Minibinder mutations against the Sedimentisphaera cysteine metabolism repressor

The binder covered a mostly helical face of the cysteine metabolism repressor from Sedimentisphaera. This surface mixed methionine, isoleucine and leucine side chains with charged groups and a stretch of loop. All structures and binding outcomes described here were computed, and none was measured.

Target sequence: MKLTAKSRYGIRAAIELALRWQKGPVQIKIIAENENISLKYLEQLLTQMKSADLVQSIRGAKGGYYLTKSPDQITLYDIIRVIEGPIEPVECMSGMNICGDCERCAVKDISQYMSDMIADELKKHDLKTLAEKTLELRNAESEKANG

Starting sequence of the 94-residue minibinder: HPSDEEIKELLEWPFELLILLMEIGEIADGSSVNKAIIRFLNAFNELIKLVFPEEEREEVIEELEKFIEELEEGGEFSDEDIELFEEIMEELTQ

The starting design met the target mainly through its first two helices. Helix 1 ran past target L3, T4, R8, I87 and I118, while helix 2 lay along target V107, Y113, M114, M117 and E121. A script chose the mutations, and each mutant was made from and compared with the parent sequence, meaning the best design up to that point.

F40Y, in helix 2, raised predicted binding. The tyrosine rested against target M114, M117 and I118, just as the phenylalanine had, keeping an aromatic ring on this nonpolar patch. Elsewhere, binder E86 gained a salt bridge to target K2, while binder P14 lost target M114 and binder S32 lost its hydrogen bond to target E121. The local contacts did not explain the improvement. F40Y entered the parent sequence.

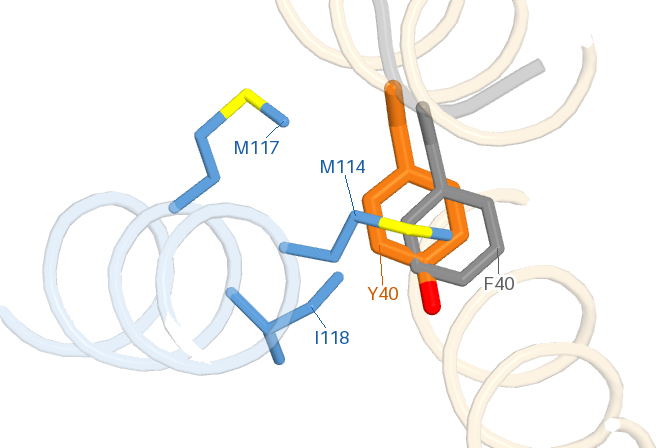
F40Y beside target M114, M117 and I118, with the old side chain in gray, the new one in orange and target residues in blue. Each close-up shows one of several predicted models, with close polar atoms joined by dashes; the discussion ignores those that don't recur across predictions.

The loop mutant E76Y was classed as affinity-lowering in the prediction. Neither side chain made a lasting contact with the target, so any effect was probably indirect. Binder L10 came away from target M96, and the salt bridge between binder E86 and target K2 disappeared. E76 was retained.

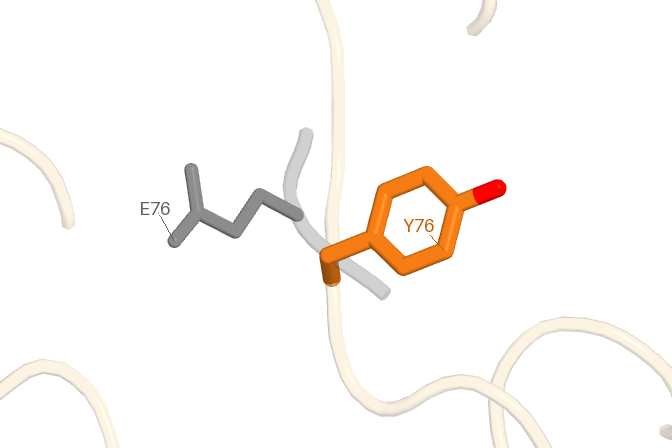
E76Y, with no target residue near enough to be drawn.

Introducing F44L/E46P into helix 2 greatly decreased the predicted affinity. L44 still met target M114, and P46 settled against target I110, which the glutamate had only grazed. Binder A43 lost I110, however, and the salt bridge to target K2 broke. Proline cannot donate a backbone hydrogen bond and may have strained the helix, although the smaller side chain at 44 could also have contributed. Both mutations were dropped.

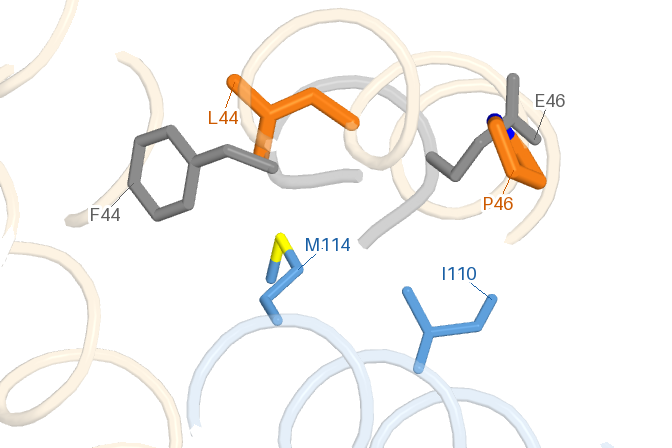
F44L/E46P with target I110 and M114.

Relative to the parent sequence, L47Q made a poorer predicted binder. This helix 2 leucine had lain against target I110 and M114. Glutamine kept I110 and formed a hydrogen bond to target S111, but gave up M114. The new bond apparently did not repay the cost of putting a polar amide among nonpolar side chains, and L47 stayed.

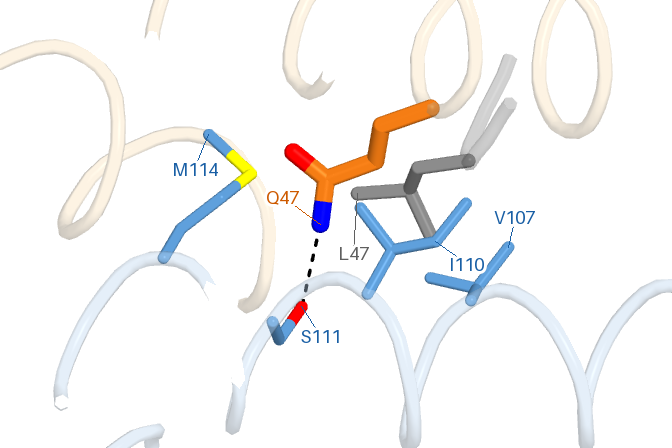
L47Q among target V107, I110, S111 and M114.

E86K, in helix 4, was flagged as a predicted affinity loss. The glutamate had formed a salt bridge with target K2, whereas the lysine found no stable partner. Reversing the charge probably traded an attraction for a repulsion, and a restored hydrogen bond from binder S32 to target E121 did not compensate. The parent sequence was unchanged.

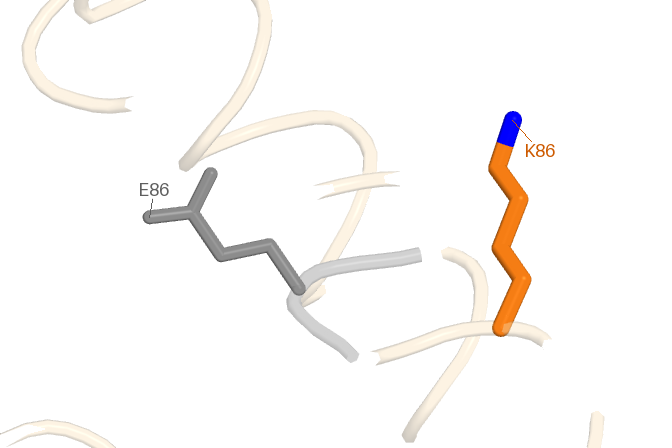
E86K, with the old binder superimposed on the new pose and no target residue close enough to draw.

W13V, in helix 1, lowered predicted binding. The tryptophan had touched target L3 and P89 and formed a hydrogen bond to the backbone of target E88. Valine, much smaller and without a side-chain donor, reached only target V90. Binder E16 and L20 also lost target L3 and I80, respectively. The broad indole ring seemed better suited to this target loop, and W13 remained.

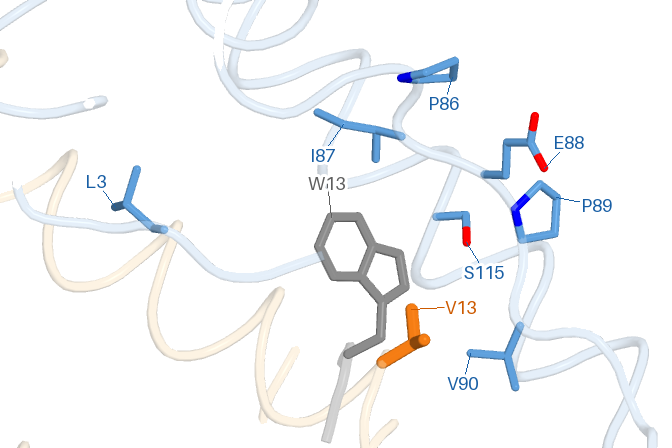
W13V near target L3, E88, P89 and V90.

The mutant I19V/V33A came out as affinity-lowering in the model. In helix 1, shortening I19 removed its contact with target T4. In helix 2, V33 had brushed target E121 and H125, and alanine brushed only E121. Binder L20 and I24 also lost target I80 and L122, respectively. Smaller side chains may have loosened the fit, but the two effects could not be separated, and neither mutation was kept.

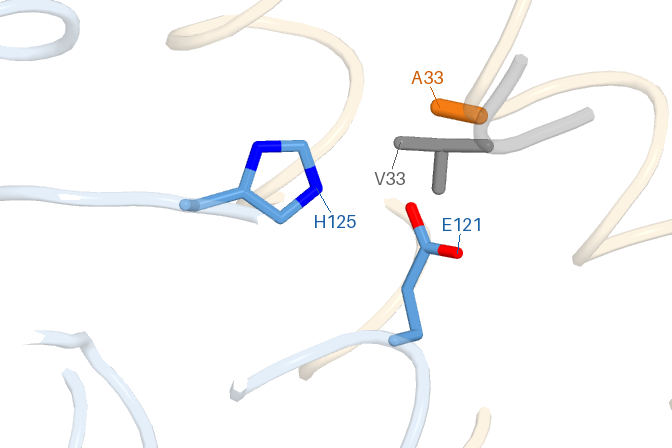
V33A beside target E121 and H125.

Introducing L17W/I38E increased the binder's predicted affinity for the target. In helix 1, L17 had contacted target I87 and I118, and tryptophan kept both while extending to target L3 and I80. Binder W13 and L20 gave up those last two residues, and binder E16 gained a hydrogen bond to the backbone of target L3. Position 38, in helix 2, made no regular target contact before or after. Fuller occupation of a nonpolar hollow by W17 was a plausible explanation, though neither mutation was tried alone. Both joined the parent sequence.

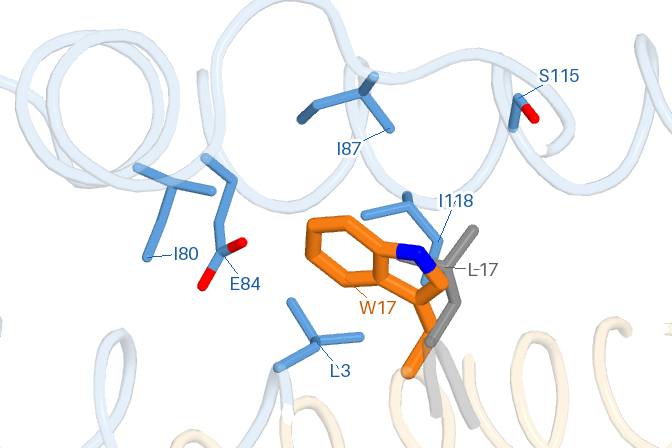
L17W among target L3, I80, I87 and I118.

Compared with this parent sequence, E23Y/E76A gave a weaker binder in the prediction. E23, in helix 1, had formed salt bridges with target R8 and R12, while tyrosine only leaned against R8 and target I11. Loop residue E76, which by now touched target A5 and paired with R8, lost both contacts as alanine. Removing both acids probably left the arginines poorly matched, although binder L47 also slipped off target M114. The pair was discarded.

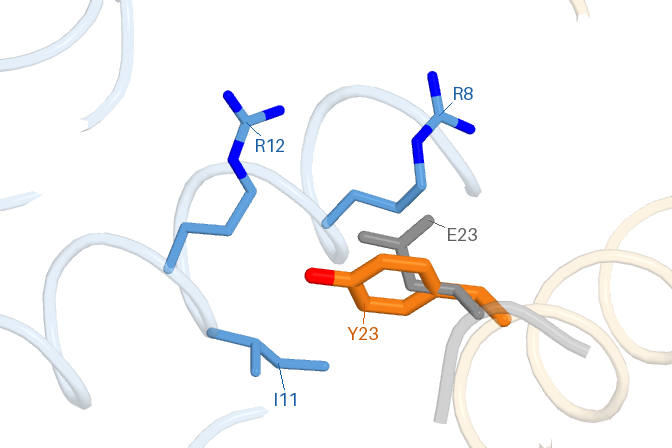
E23Y with target R8, I11 and R12.

I27L, in helix 1, was flagged as making little difference to predicted affinity. Isoleucine had contacted target L130, and leucine met target I15 instead. One nonpolar contact replaced another, which suggested that either shape could fit here. The parent sequence kept I27.

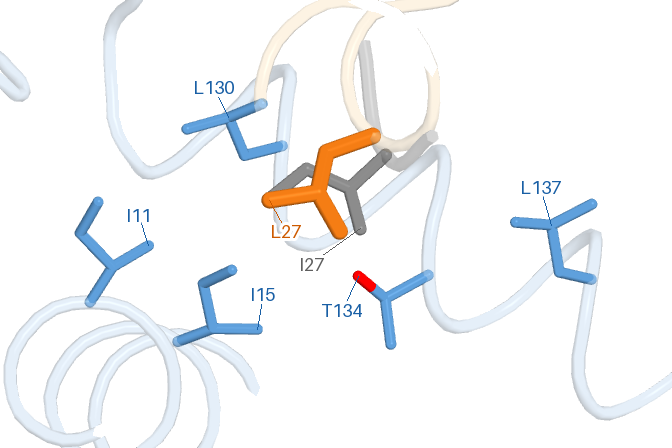
I27L near target I11, I15 and L130.

P2Y/E76Y lowered predicted binding. P2, in the binder's N-terminal loop, had had no lasting partner, and tyrosine just reached target I98. Y76 gave up the glutamate's contact with target A5 and its salt bridge to target R8, only skimming R8 and R12. Binder L21, I24 and L47 also lost target I118, H125 and M114, respectively, suggesting a wider loosening of the interface. Neither mutation was carried forward.

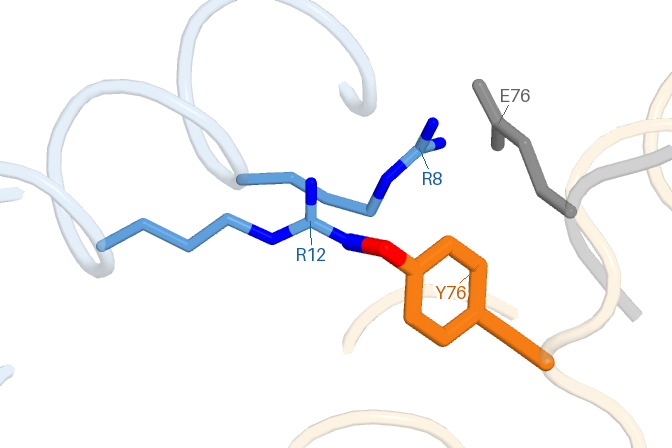
E76Y near target R8 and R12, with the old binder superimposed on the new pose.

The helix 1 mutant E26R/I27L was predicted to be roughly affinity-preserving. Position 26 grazed target L137 whether acidic or basic, so its charge seemed to matter little. L27 made only light contact with target I11, L130 and K133, in place of isoleucine's firmer contact with L130. The parent sequence stayed as it was.

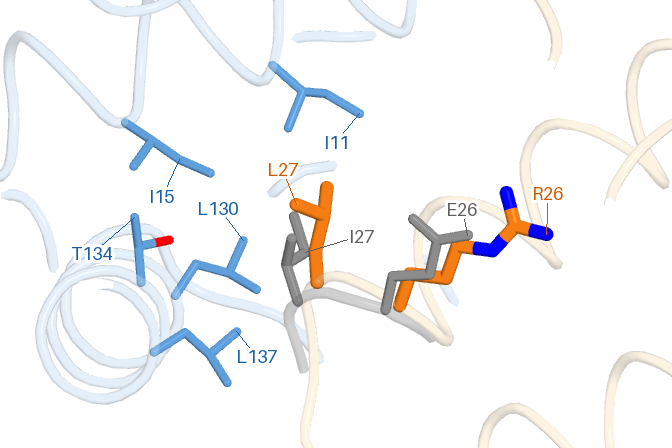
E26R/I27L with target I11, I15, L130 and L137.

Introducing L50R/E76Q decreased the modelled affinity. In helix 2, L50 had covered target A106 and V107. Arginine kept A106, formed a hydrogen bond to its backbone and reached target I110, but left V107. Q76 exchanged the A5 contact and R8 salt bridge for hydrogen bonds with target R8 and Y9. A charge may have suited the nonpolar site at 50 poorly, but either mutation could have been responsible, and both were dropped.

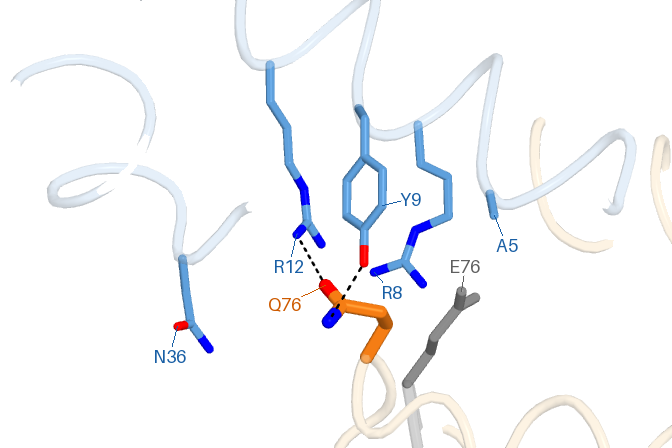
E76Q with target A5, R8, Y9 and R12.

Relative to the parent sequence, P2Y alone made an about equivalent predicted binder. Neither proline nor tyrosine held a contact with the target, consistent with a position outside the interface. A new hydrogen bond from binder E76 to target Y9 brought no clear benefit, and P2Y was not adopted.

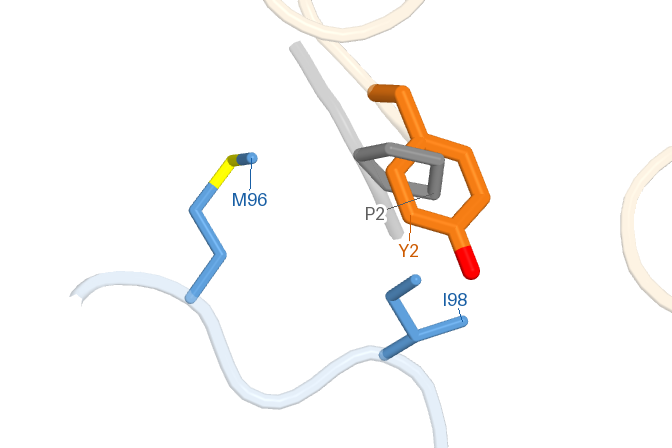
P2Y near target M96 and I98.

E76Y alone, on the parent sequence that now carried L17W/I38E, was flagged as about neutral for predicted affinity. Tyrosine lost the salt bridge to target R8, but kept target A5, lay against target Y9 and made a backbone hydrogen bond with R8. That salt bridge therefore appeared replaceable. The same mutation had been predicted to weaken binding on the earlier parent sequence and together with P2Y, so its effect seemed to depend on context. E76 stayed.

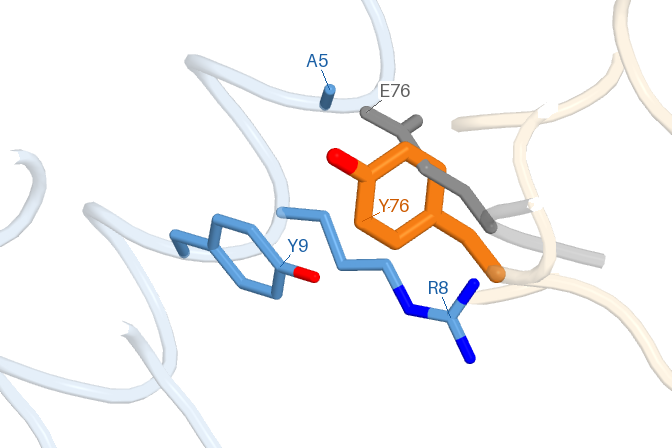
E76Y beside target A5, R8 and Y9.

L10M, in helix 1, lowered predicted binding. Leucine had only brushed target M96, whereas methionine lay against both target M93 and M96. Elsewhere, binder F77 lost its contact with target R8. The added local contact did not explain the outcome, though the distant loss may have reflected a shift in the pose. L10 was retained.

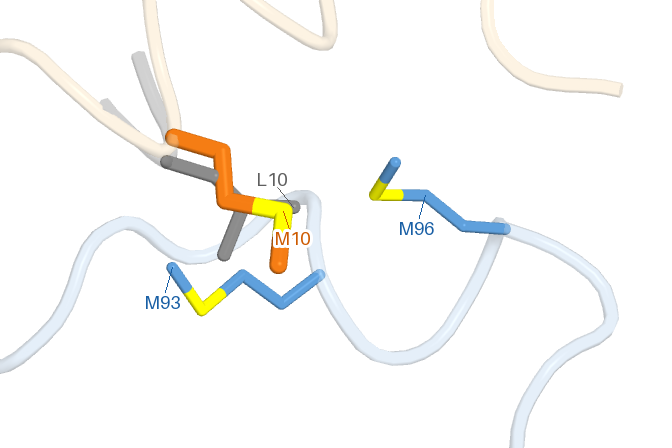
L10M beside target M93 and M96.

The mutant E12Q/L50Y was classed as affinity-lowering by the model. In helix 1, glutamine gave up the glutamate's faint contact with target K2. Y50 touched target A106 and V107 as leucine had, but the neighboring binder L47 lost target M114. The bulkier ring may have displaced helix 2, or the missing negative charge may have mattered. Neither mutation was kept.

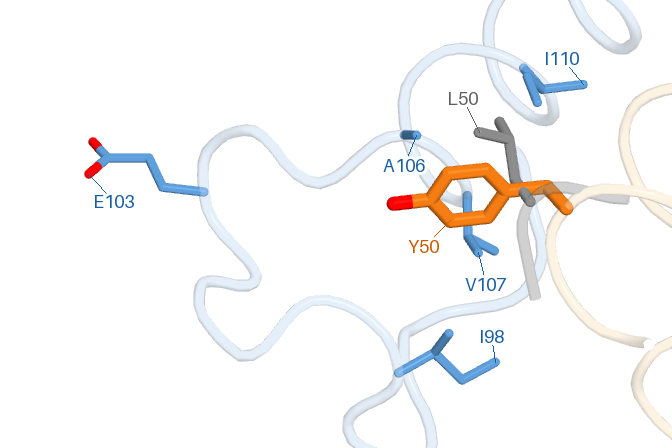
L50Y with target A106, V107 and I110.

The best design overall carried L17W/I38E/F40Y. It was predicted to bind better than the starting design, and its interface was modelled with confidence.

Final sequence: HPSDEEIKELLEWPFEWLILLMEIGEIADGSSVNKAIERYLNAFNELIKLVFPEEEREEVIEELEKFIEELEEGGEFSDEDIELFEEIMEELTQ

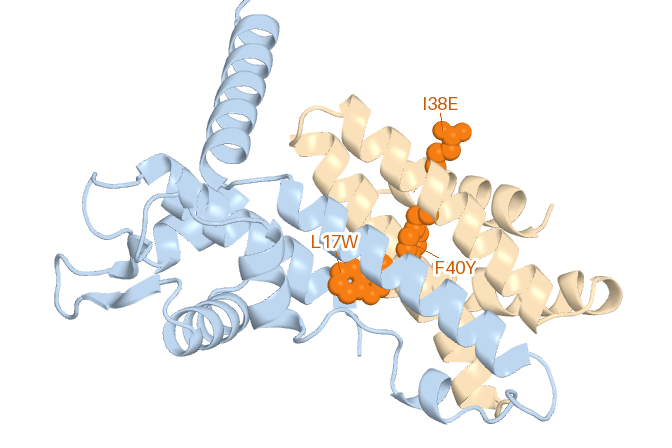
The final complex, with the target in pale blue, the binder in pale orange and the side chains that differ from the start as orange spheres.

Overall, the predictions favored large nonpolar side chains at the center of the interface. Binder W13 lay along the target loop at P89 and V90, and W17, which arrived together with I38E, occupied the space among target L3, I80, I87 and I118. Tyrosine was preferred to phenylalanine at binder position 40, over target M114, M117 and I118. Binder F44, L47 and L50 continued the nonpolar strip over target M114, I110, V107 and A106. Every mutant in which position 47 lost M114 was predicted to bind less well.

Near the target's basic residues, the predictions leaned toward acids. In the final design, binder E23 paired with target R8 and R12, and binder E70 with target K2, whose earlier partner E86 had been better left acidic. Binder positions 2, 26 and 27 tolerated the mutations tried unless, in the case of P2Y, E76Y came with it, and position 76 depended on its context.

The predictions argued against a small side chain at binder position 13, glutamine at 47, lysine at 86 and methionine at 10. With less certainty, because the mutations came in pairs, they also disfavored proline within helix 2, trimming positions 19, 33 or 44, removing the acids facing target R8 together, and charge or extra bulk at 50. An added hydrogen bond or contact was not, by itself, a reliable sign of better predicted binding.